Designing a helical binder for a ParB family partition protein

How does a small helical protein grip a surface where greasy side chains lie among charged ones? Covering hydrocarbon pays, but burying a charge without a partner costs. That is the problem posed by this site on a ParB/RepB/Spo0J family partition protein from Lachnospiraceae.

Target sequence: MINENLMCPSAHNEPGTGSVLVKLEELHSFKEHPFKVERNQELFELRRSIEQEGILVPLLVRKNPYGDGYEIIAGHRRKEAALWAGLENAPVMIRELNNEQAIIAMVDSVRP

Starting binder, 91 residues: QDIFELIRDFFRNMDYYNALEYIATFKEILDRLEEIFEGDEEAAKKVRRFARKAYKKLKNFYKKNPDDKEKFKELFIKEMLIIVRILIEYQ

Predicted starting complex, target first:
Amino acid sequence: MINENLMCPSAHNEPGTGSVLVKLEELHSFKEHPFKVERNQELFELRRSIEQEGILVPLLVRKNPYGDGYEIIAGHRRKEAALWAGLENAPVMIRELNNEQAIIAMVDSVRP
Amino acid sequence: QDIFELIRDFFRNMDYYNALEYIATFKEILDRLEEIFEGDEEAAKKVRRFARKAYKKLKNFYKKNPDDKEKFKELFIKEMLIIVRILIEYQ
Repeated sequence: MINENLMCPSAHNEPGTGSVLVKLEELHSFKEHPFKVERNQELFELRRSIEQEGILVPLLVRKNPYGDGYEIIAGHRRKEAALWAGLENAPVMIRELNNEQAIIAMVDSVRP
Repeated sequence: QDIFELIRDFFRNMDYYNALEYIATFKEILDRLEEIFEGDEEAAKKVRRFARKAYKKLKNFYKKNPDDKEKFKELFIKEMLIIVRILIEYQ
């Protein structure tokens, strides 16, 4: 038996309850950031996981306060691995965060 | 206490600090940021350049506008956002 409900977010468009697919090209790192995520062995293993299972944990993003698209709050490595794997889209959770809230969210993503 | 915990603790208690305490904590965070990158000469140069500019920017704003607490806080938060992004994206 195939459970189709496992693959579908709410059919009733409930606000803030599901991830959405966003083109990777619309997901931006901070422009003044001096570094890129390196395509090393650890990232290659993440790429392999994404190729086999997809992105299981959505990226956390907010509307880009500096231009079009979205700014990544958490999931920079998942974005780069997805690009390397040849995906065009990634699942994201969009949150409305000001800069102070974004800082806290980023810190909590690495120190829960 | 690592740099992330320092940042989180400061942001949770921001309303209890004055501008000089913001500046002092900012300097400590920048020093720790530079230490993290010491093993990567190319990255360390970029981080040091950023740190000098950011610290000078915050201090100069305070000197010129000692009573504008809200804009000082906004500037501090903008610079801190850059720092946190460097920390997360370098990992």

The binder's first helix lies along the target helix bearing Ile103, Val107 and Val110. Its fourth runs past target Met106 and, with the third, meets the target loop bearing Phe30, His33 and Phe35. All structures and binding effects here come from a computer model's assessment of the interface, not from measurement. Each round makes replacements in the current lead, initially the starting binder, and is judged against it.

1. What happens with Leu81 to Met and Arg85 to Thr, in the fourth helix? Prediction: computed binding stays about level, and neither is kept. Met81 extends leucine's packing to target Phe30 and Ala102. Thr85 gives up a salt bridge with target Glu71 but escapes the like charge of target Arg62, so gains and losses may cancel.

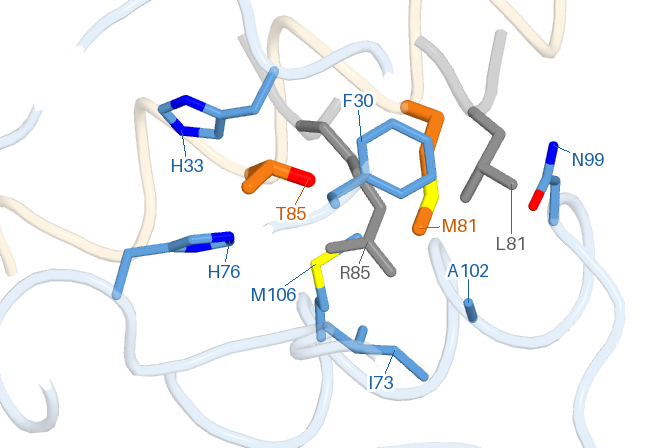
Leu81 to Met and Arg85 to Thr near target Phe30, His33 and Met106, with old side chains gray, new ones orange and target residues blue. Each close-up shows one of several predicted models, with close polar atoms joined by dashes; the text counts only contacts that most of the models share.

2. What about Arg12 to Ile in the first helix, with Tyr90 to Glu in the fourth? Prediction: the pair scores below the current lead. Position 12 has no steady contact either way. Glu90 still touches target Phe35, but a carboxylate is probably a poorer neighbor for that ring than tyrosine.

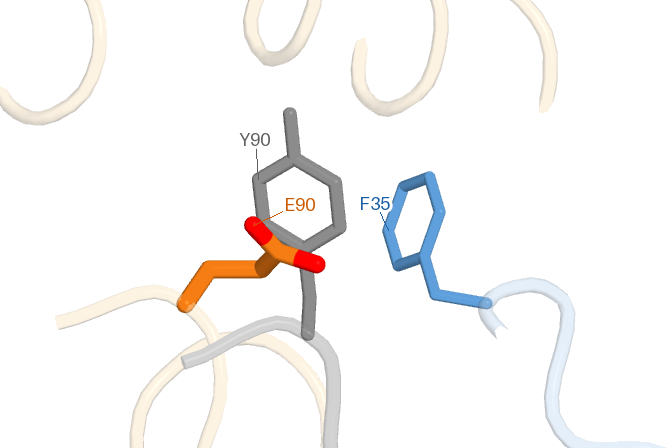
Tyr90 to Glu beside target Phe35.

3. How do Leu81 to Val, Ile82 to Val and the terminal Gln91 to Arg fare? Prediction: computed binding goes down sharply. Val81 no longer reaches target Met106, Val82 leaves target Phe30, and Arg91 only grazes target Val110. Lost hydrophobic cover is a plausible cause.

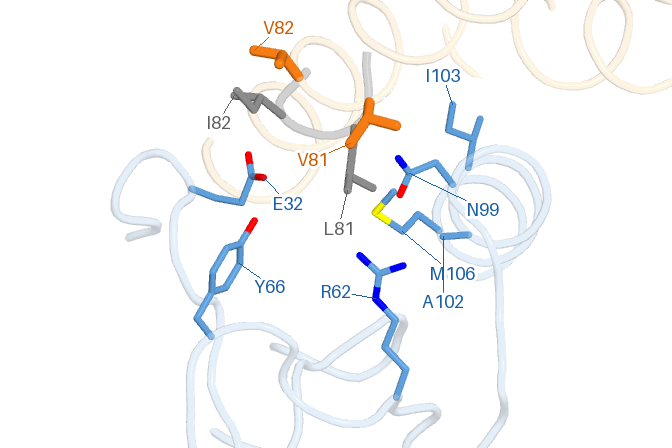
Leu81 to Val and Ile82 to Val near target Glu32, Ile103 and Met106.

4. Suppose Arg85 to Thr comes with Glu89 to Ser? Prediction: this strengthens binding in the model, and the design becomes the current lead. Thr85 rests against target His33 and His76, while Ser89 retains glutamate's hydrogen bond to His33. Small, neutral polar groups may suit these histidines, though Thr85 brought no net gain alongside Met81.

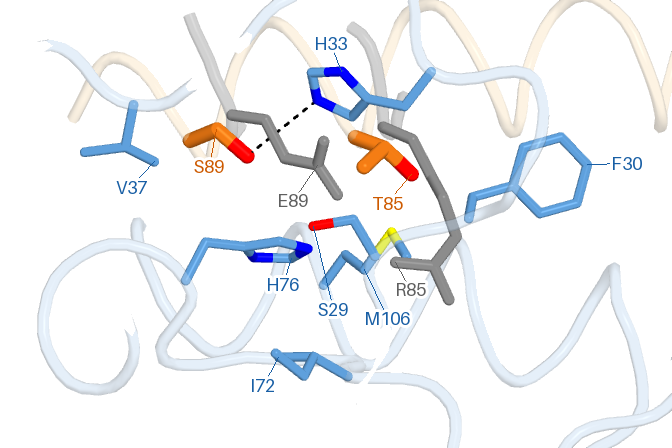
Arg85 to Thr and Glu89 to Ser near target His33 and His76.

5. What follows from Met80 to Phe, Ser89 to Ala and Gln91 to Lys? Prediction: the complex is greatly destabilized in the model. Phe80 gains packing on target Ile103, but Ala89 has no hydroxyl for target His33, and Lys91 leaves target Val110. Either loss could contribute.

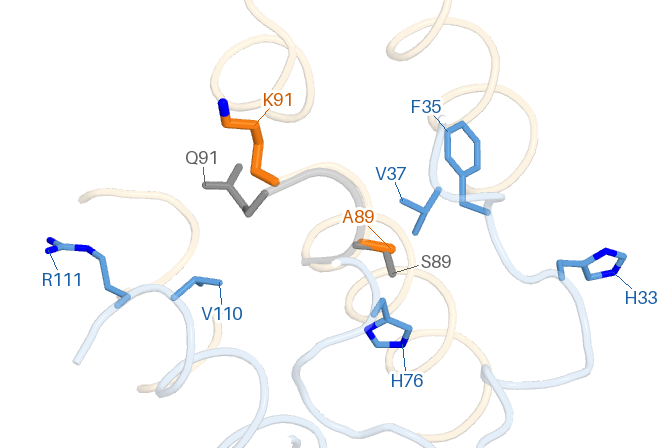
Ser89 to Ala and Gln91 to Lys near target His33, His76 and Val110.

6. Where do Phe4 to Val, Lys46 to Met and Tyr90 to Phe take us? Prediction: far below the current lead by the score. Phe4 spans target Val107, Val110 and Arg111, whereas valine reaches only Val110. Binder Asp2 and Arg8 also lose their polar links to Arg111. Added packing by Met46 on target Pro34 and Phe90 on target Phe35 apparently cannot compensate.

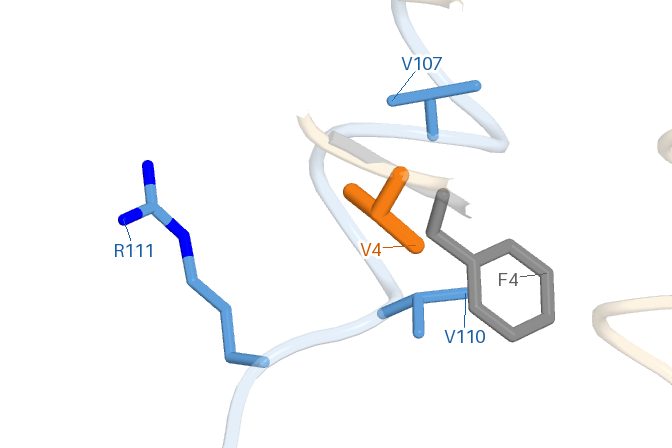
Phe4 to Val beside target Val107, Val110 and Arg111.

7. And Lys46 to Met with Val47 to Phe, both in the third helix? Prediction: computed binding goes down. Met46 again adds target Pro34, but Phe47 scarcely meets target Phe35, which valine packed against. The ring may be too bulky to settle there.

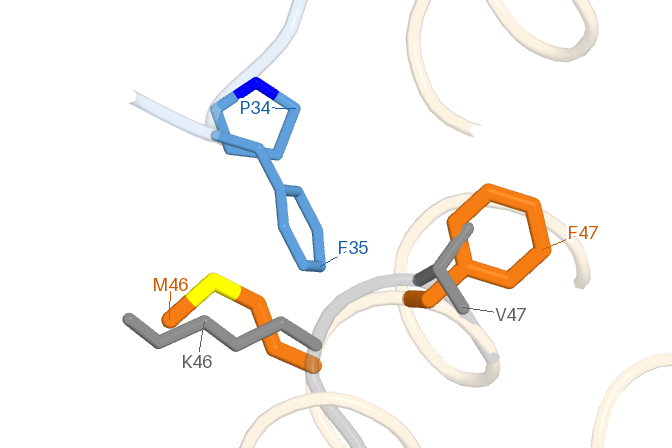
Lys46 to Met and Val47 to Phe near target Pro34 and Phe35.

8. What comes of Arg8 to Met and Ile86 to Leu? Prediction: the design is markedly inferior by the score. Met8 packs on target Ile104 and Val107, but cannot reproduce arginine's salt bridge with target Asp108 or its hydrogen bond to the backbone of target Arg111. Leu86 loses target His33, so the cost may be shared.

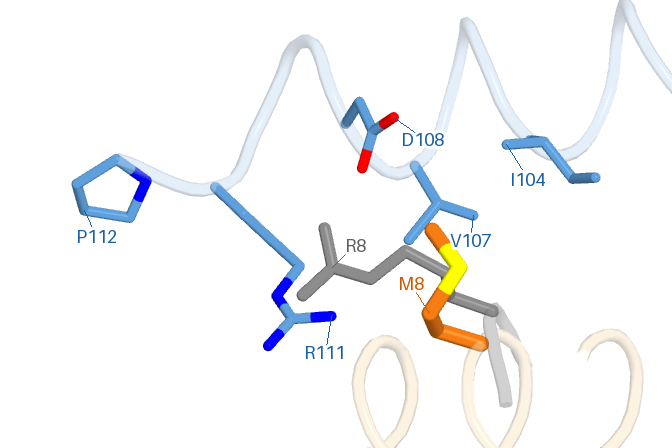
Arg8 to Met near target Ile104, Val107, Asp108 and Arg111.

9. How does the model treat Phe4 to Met, Arg12 to Lys and Phe50 to Tyr? Prediction: binding is expected to weaken. Met4 holds target Val107 and Val110 but not Arg111, whose links to binder Asp2 and Arg8 disappear again. Tyr50 leaves target Pro34, and Lys12 loses arginine's faint touch on target Ile104 and Asp108.

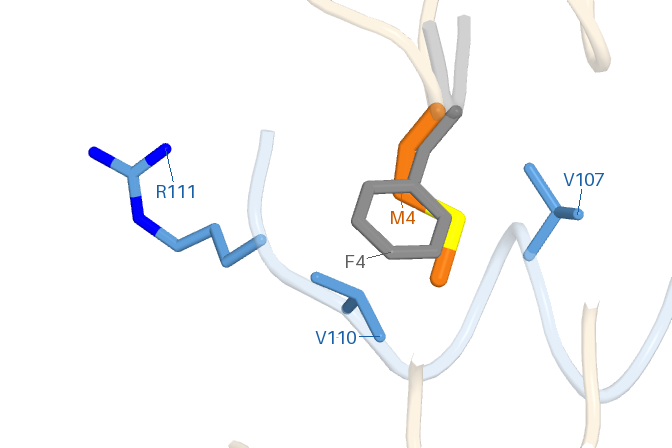
Phe4 to Met beside target Val107, Val110 and Arg111.

10. What if the first helix takes Arg8 to Trp and Phe11 to Trp? Prediction: the design scores far below the current lead. The model cannot place it reliably, so new contacts are unknown. Losing the charge that pairs with target Asp108 could matter, as could crowding where Phe11 met target Ile103 and Ile104.

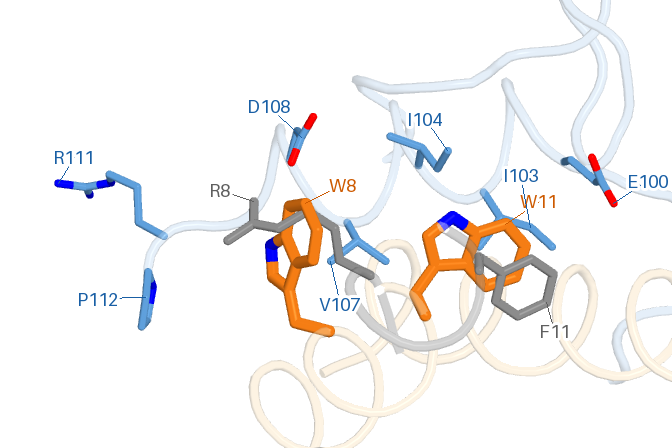
Arg8 to Trp and Phe11 to Trp near target Ile103, Ile104 and Asp108.

11. What is the effect of Lys46 to Ala and Ile82 to Val? Prediction: computed binding hardly moves, and the current lead stays. Ala46 lets go of target Phe35. Val82 keeps target Phe30 but not Glu32, which also loses its salt bridge with binder Lys78. These contacts appear dispensable.

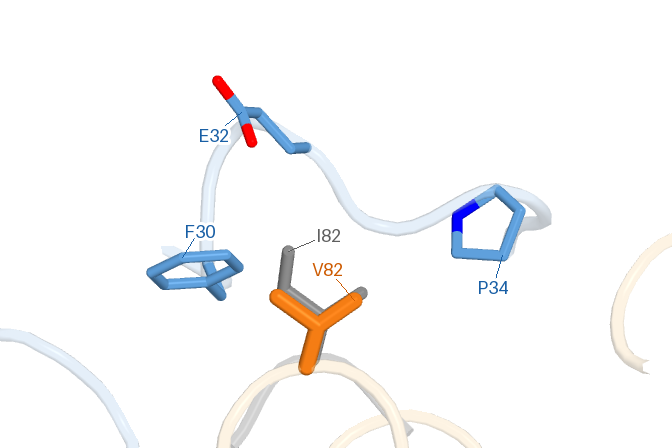
Ile82 to Val near target Phe30 and Glu32.

12. What about Phe4 to Arg, Arg12 to Met and Gln91 to His? Prediction: computed binding drops steeply. Met12 packs on target Ile104 and His91 stays on target Val110. Arg4 hydrogen bonds to that valine's backbone, but abandons target Arg111, perhaps repelled by its like charge. Binder Asp2 and Arg8 lose their links to Arg111 too.

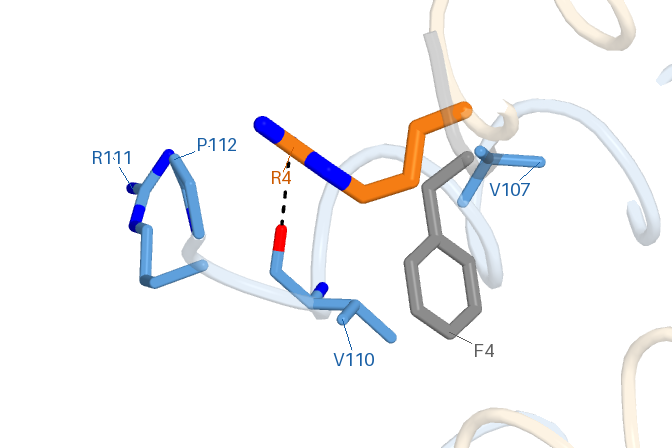
Phe4 to Arg near target Val110, Arg111 and Pro112.

13. How do Ile3 to Val, Phe11 to Met and Lys78 to Met compare? Prediction: they score above the current lead and are all carried forward. Position 3 makes no steady contact before or after. Flexible Met11 keeps target Ile103 and Ile104 and adds Glu100. Met78 trades a salt bridge with target Glu32 for packing on target Phe30. Either methionine may help through closer fit.

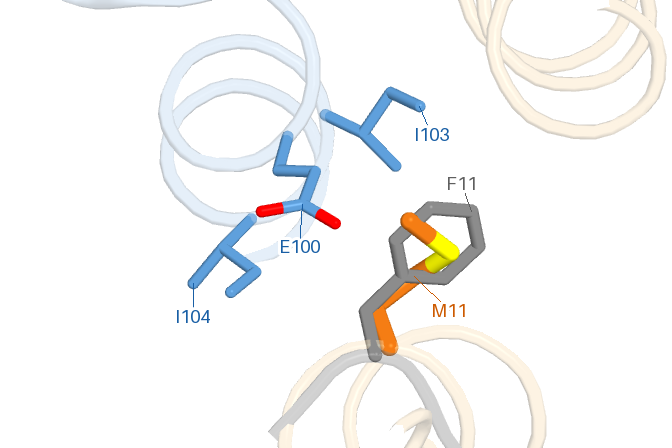
Phe11 to Met beside target Glu100, Ile103 and Ile104.

14. What do Val84 to Ala and Tyr90 to Phe do? Prediction: the score is essentially unchanged, and neither is adopted. Ala84 only brushes target Met106, where valine packed, and Phe90 stays on target Phe35. Neither valine's bulk nor tyrosine's hydroxyl seems essential, unless the effects offset.

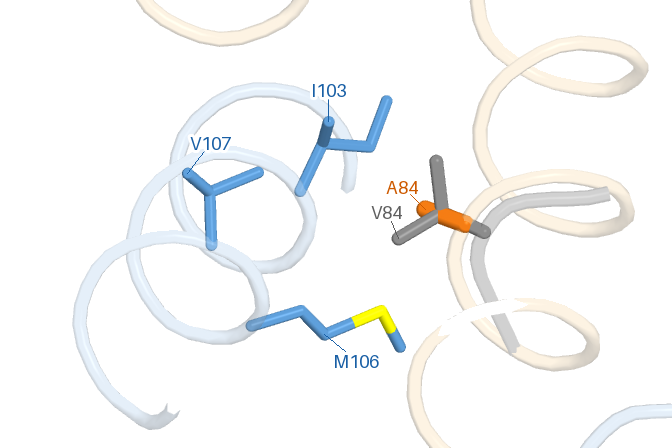
Val84 to Ala near target Ile103 and Met106.

15. What happens with Ile82 to Thr and Ile88 to Val? Prediction: the complex is stabilized in the model, making this the current lead. Thr82 keeps target Phe30 and releases Lys31. Val88 keeps target Met106 and Val110 and releases His76. Smaller side chains might seat the helix better, but the contacts alone do not explain the gain.

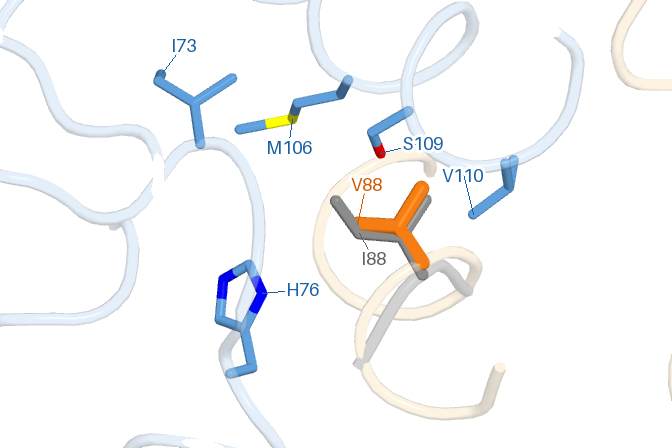
Ile88 to Val near target His76, Met106 and Val110.

16. And Ile7 to Leu, Arg12 to Ala and Ile86 to Pro? Prediction: computed binding goes down a long way. Leu7 stays on target Val107, but Ala12 forfeits the salt bridge that Arg12 now makes with target Asp108. Pro86 keeps target His33 and Phe35 and adds Pro34, yet proline lacks a backbone NH and may strain the fourth helix.

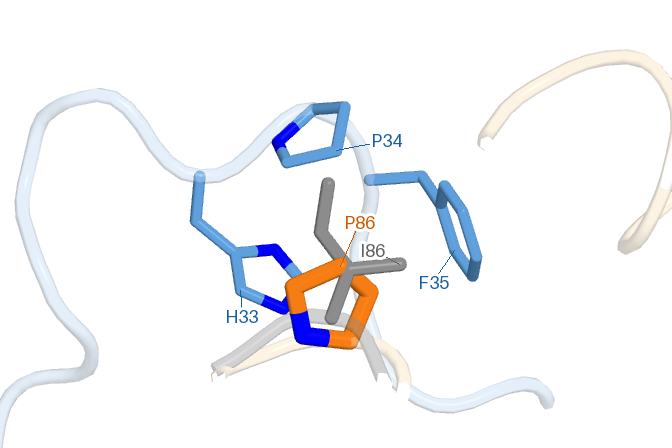
Ile86 to Pro beside target His33, Pro34 and Phe35.

17. What comes of Leu81 to Tyr and Gln91 to Glu? Prediction: the pair is inferior by the score and is dropped. Tyr81 retains leucine's contacts and hydrogen bonds to target Arg62 and Glu71, while Glu91 gains a salt bridge with target Arg111. The contacts do not account for the decline, though stripping water from these polar groups may cost more than the bonds repay.

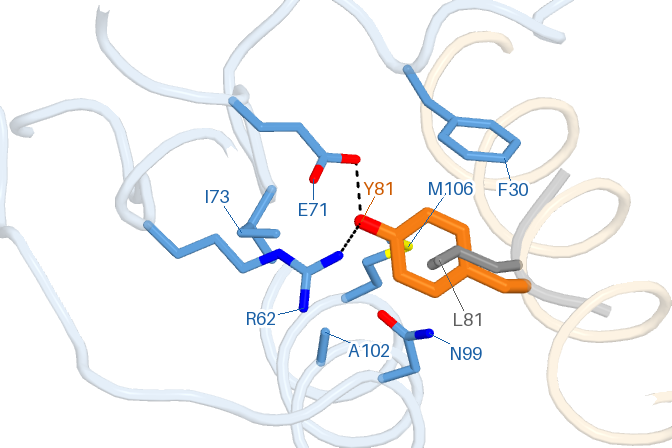
Leu81 to Tyr near target Phe30, Arg62, Glu71 and Met106.

The best design is the one from round 15, which also carries the replacements from rounds 4 and 13. It scores far above the starting binder, with a confidently predicted interface.

Final binder: QDVFELIRDFMRNMDYYNALEYIATFKEILDRLEEIFEGDEEAAKKVRRFARKAYKKLKNFYKKNPDDKEKFKELFIMEMLTIVTILVSYQ

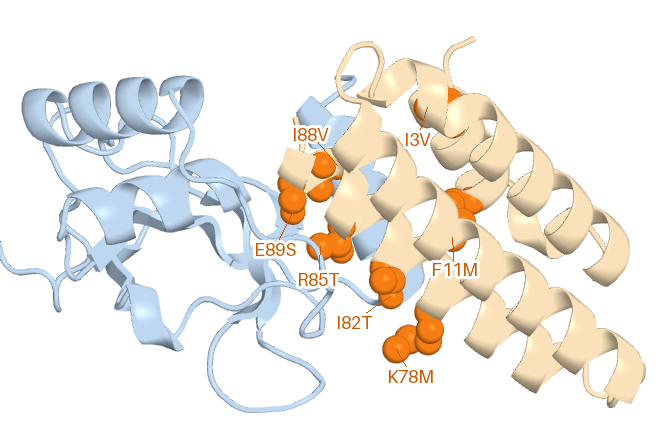
The whole final complex, with the target pale blue, the binder pale orange and side chains that differ from the start as orange spheres.

What does this target want? Replacements came in groups, so preferences at single positions remain inferences. On the binder's first helix, the predictions favor an aromatic Phe4 across target Val107, Val110 and Arg111, with Asp2 nearby to pair with Arg111. They favor arginine at binder positions 8 and 12, facing target Asp108, and flexible Met11 over target Ile103 and Ile104.

On the fourth helix, they favor a medium, nonpolar side chain at 81, leucine or methionine, covering target Phe30, Ile103 and Met106. Binder Met78 and Thr82 also meet Phe30, and Val88 covers target Met106 and Val110. Small hydroxyl-bearing residues suit binder positions 85 and 89, near target Phe30, His33 and His76, while branched Ile86 and Val47 suit target Phe35.

The predictions argue against replacing binder Phe4 or Arg8, putting valine or tyrosine at 81, adding bulk at 47, or placing proline at 86 or glutamate at 90. Extra contacts alone do not guarantee better computed binding.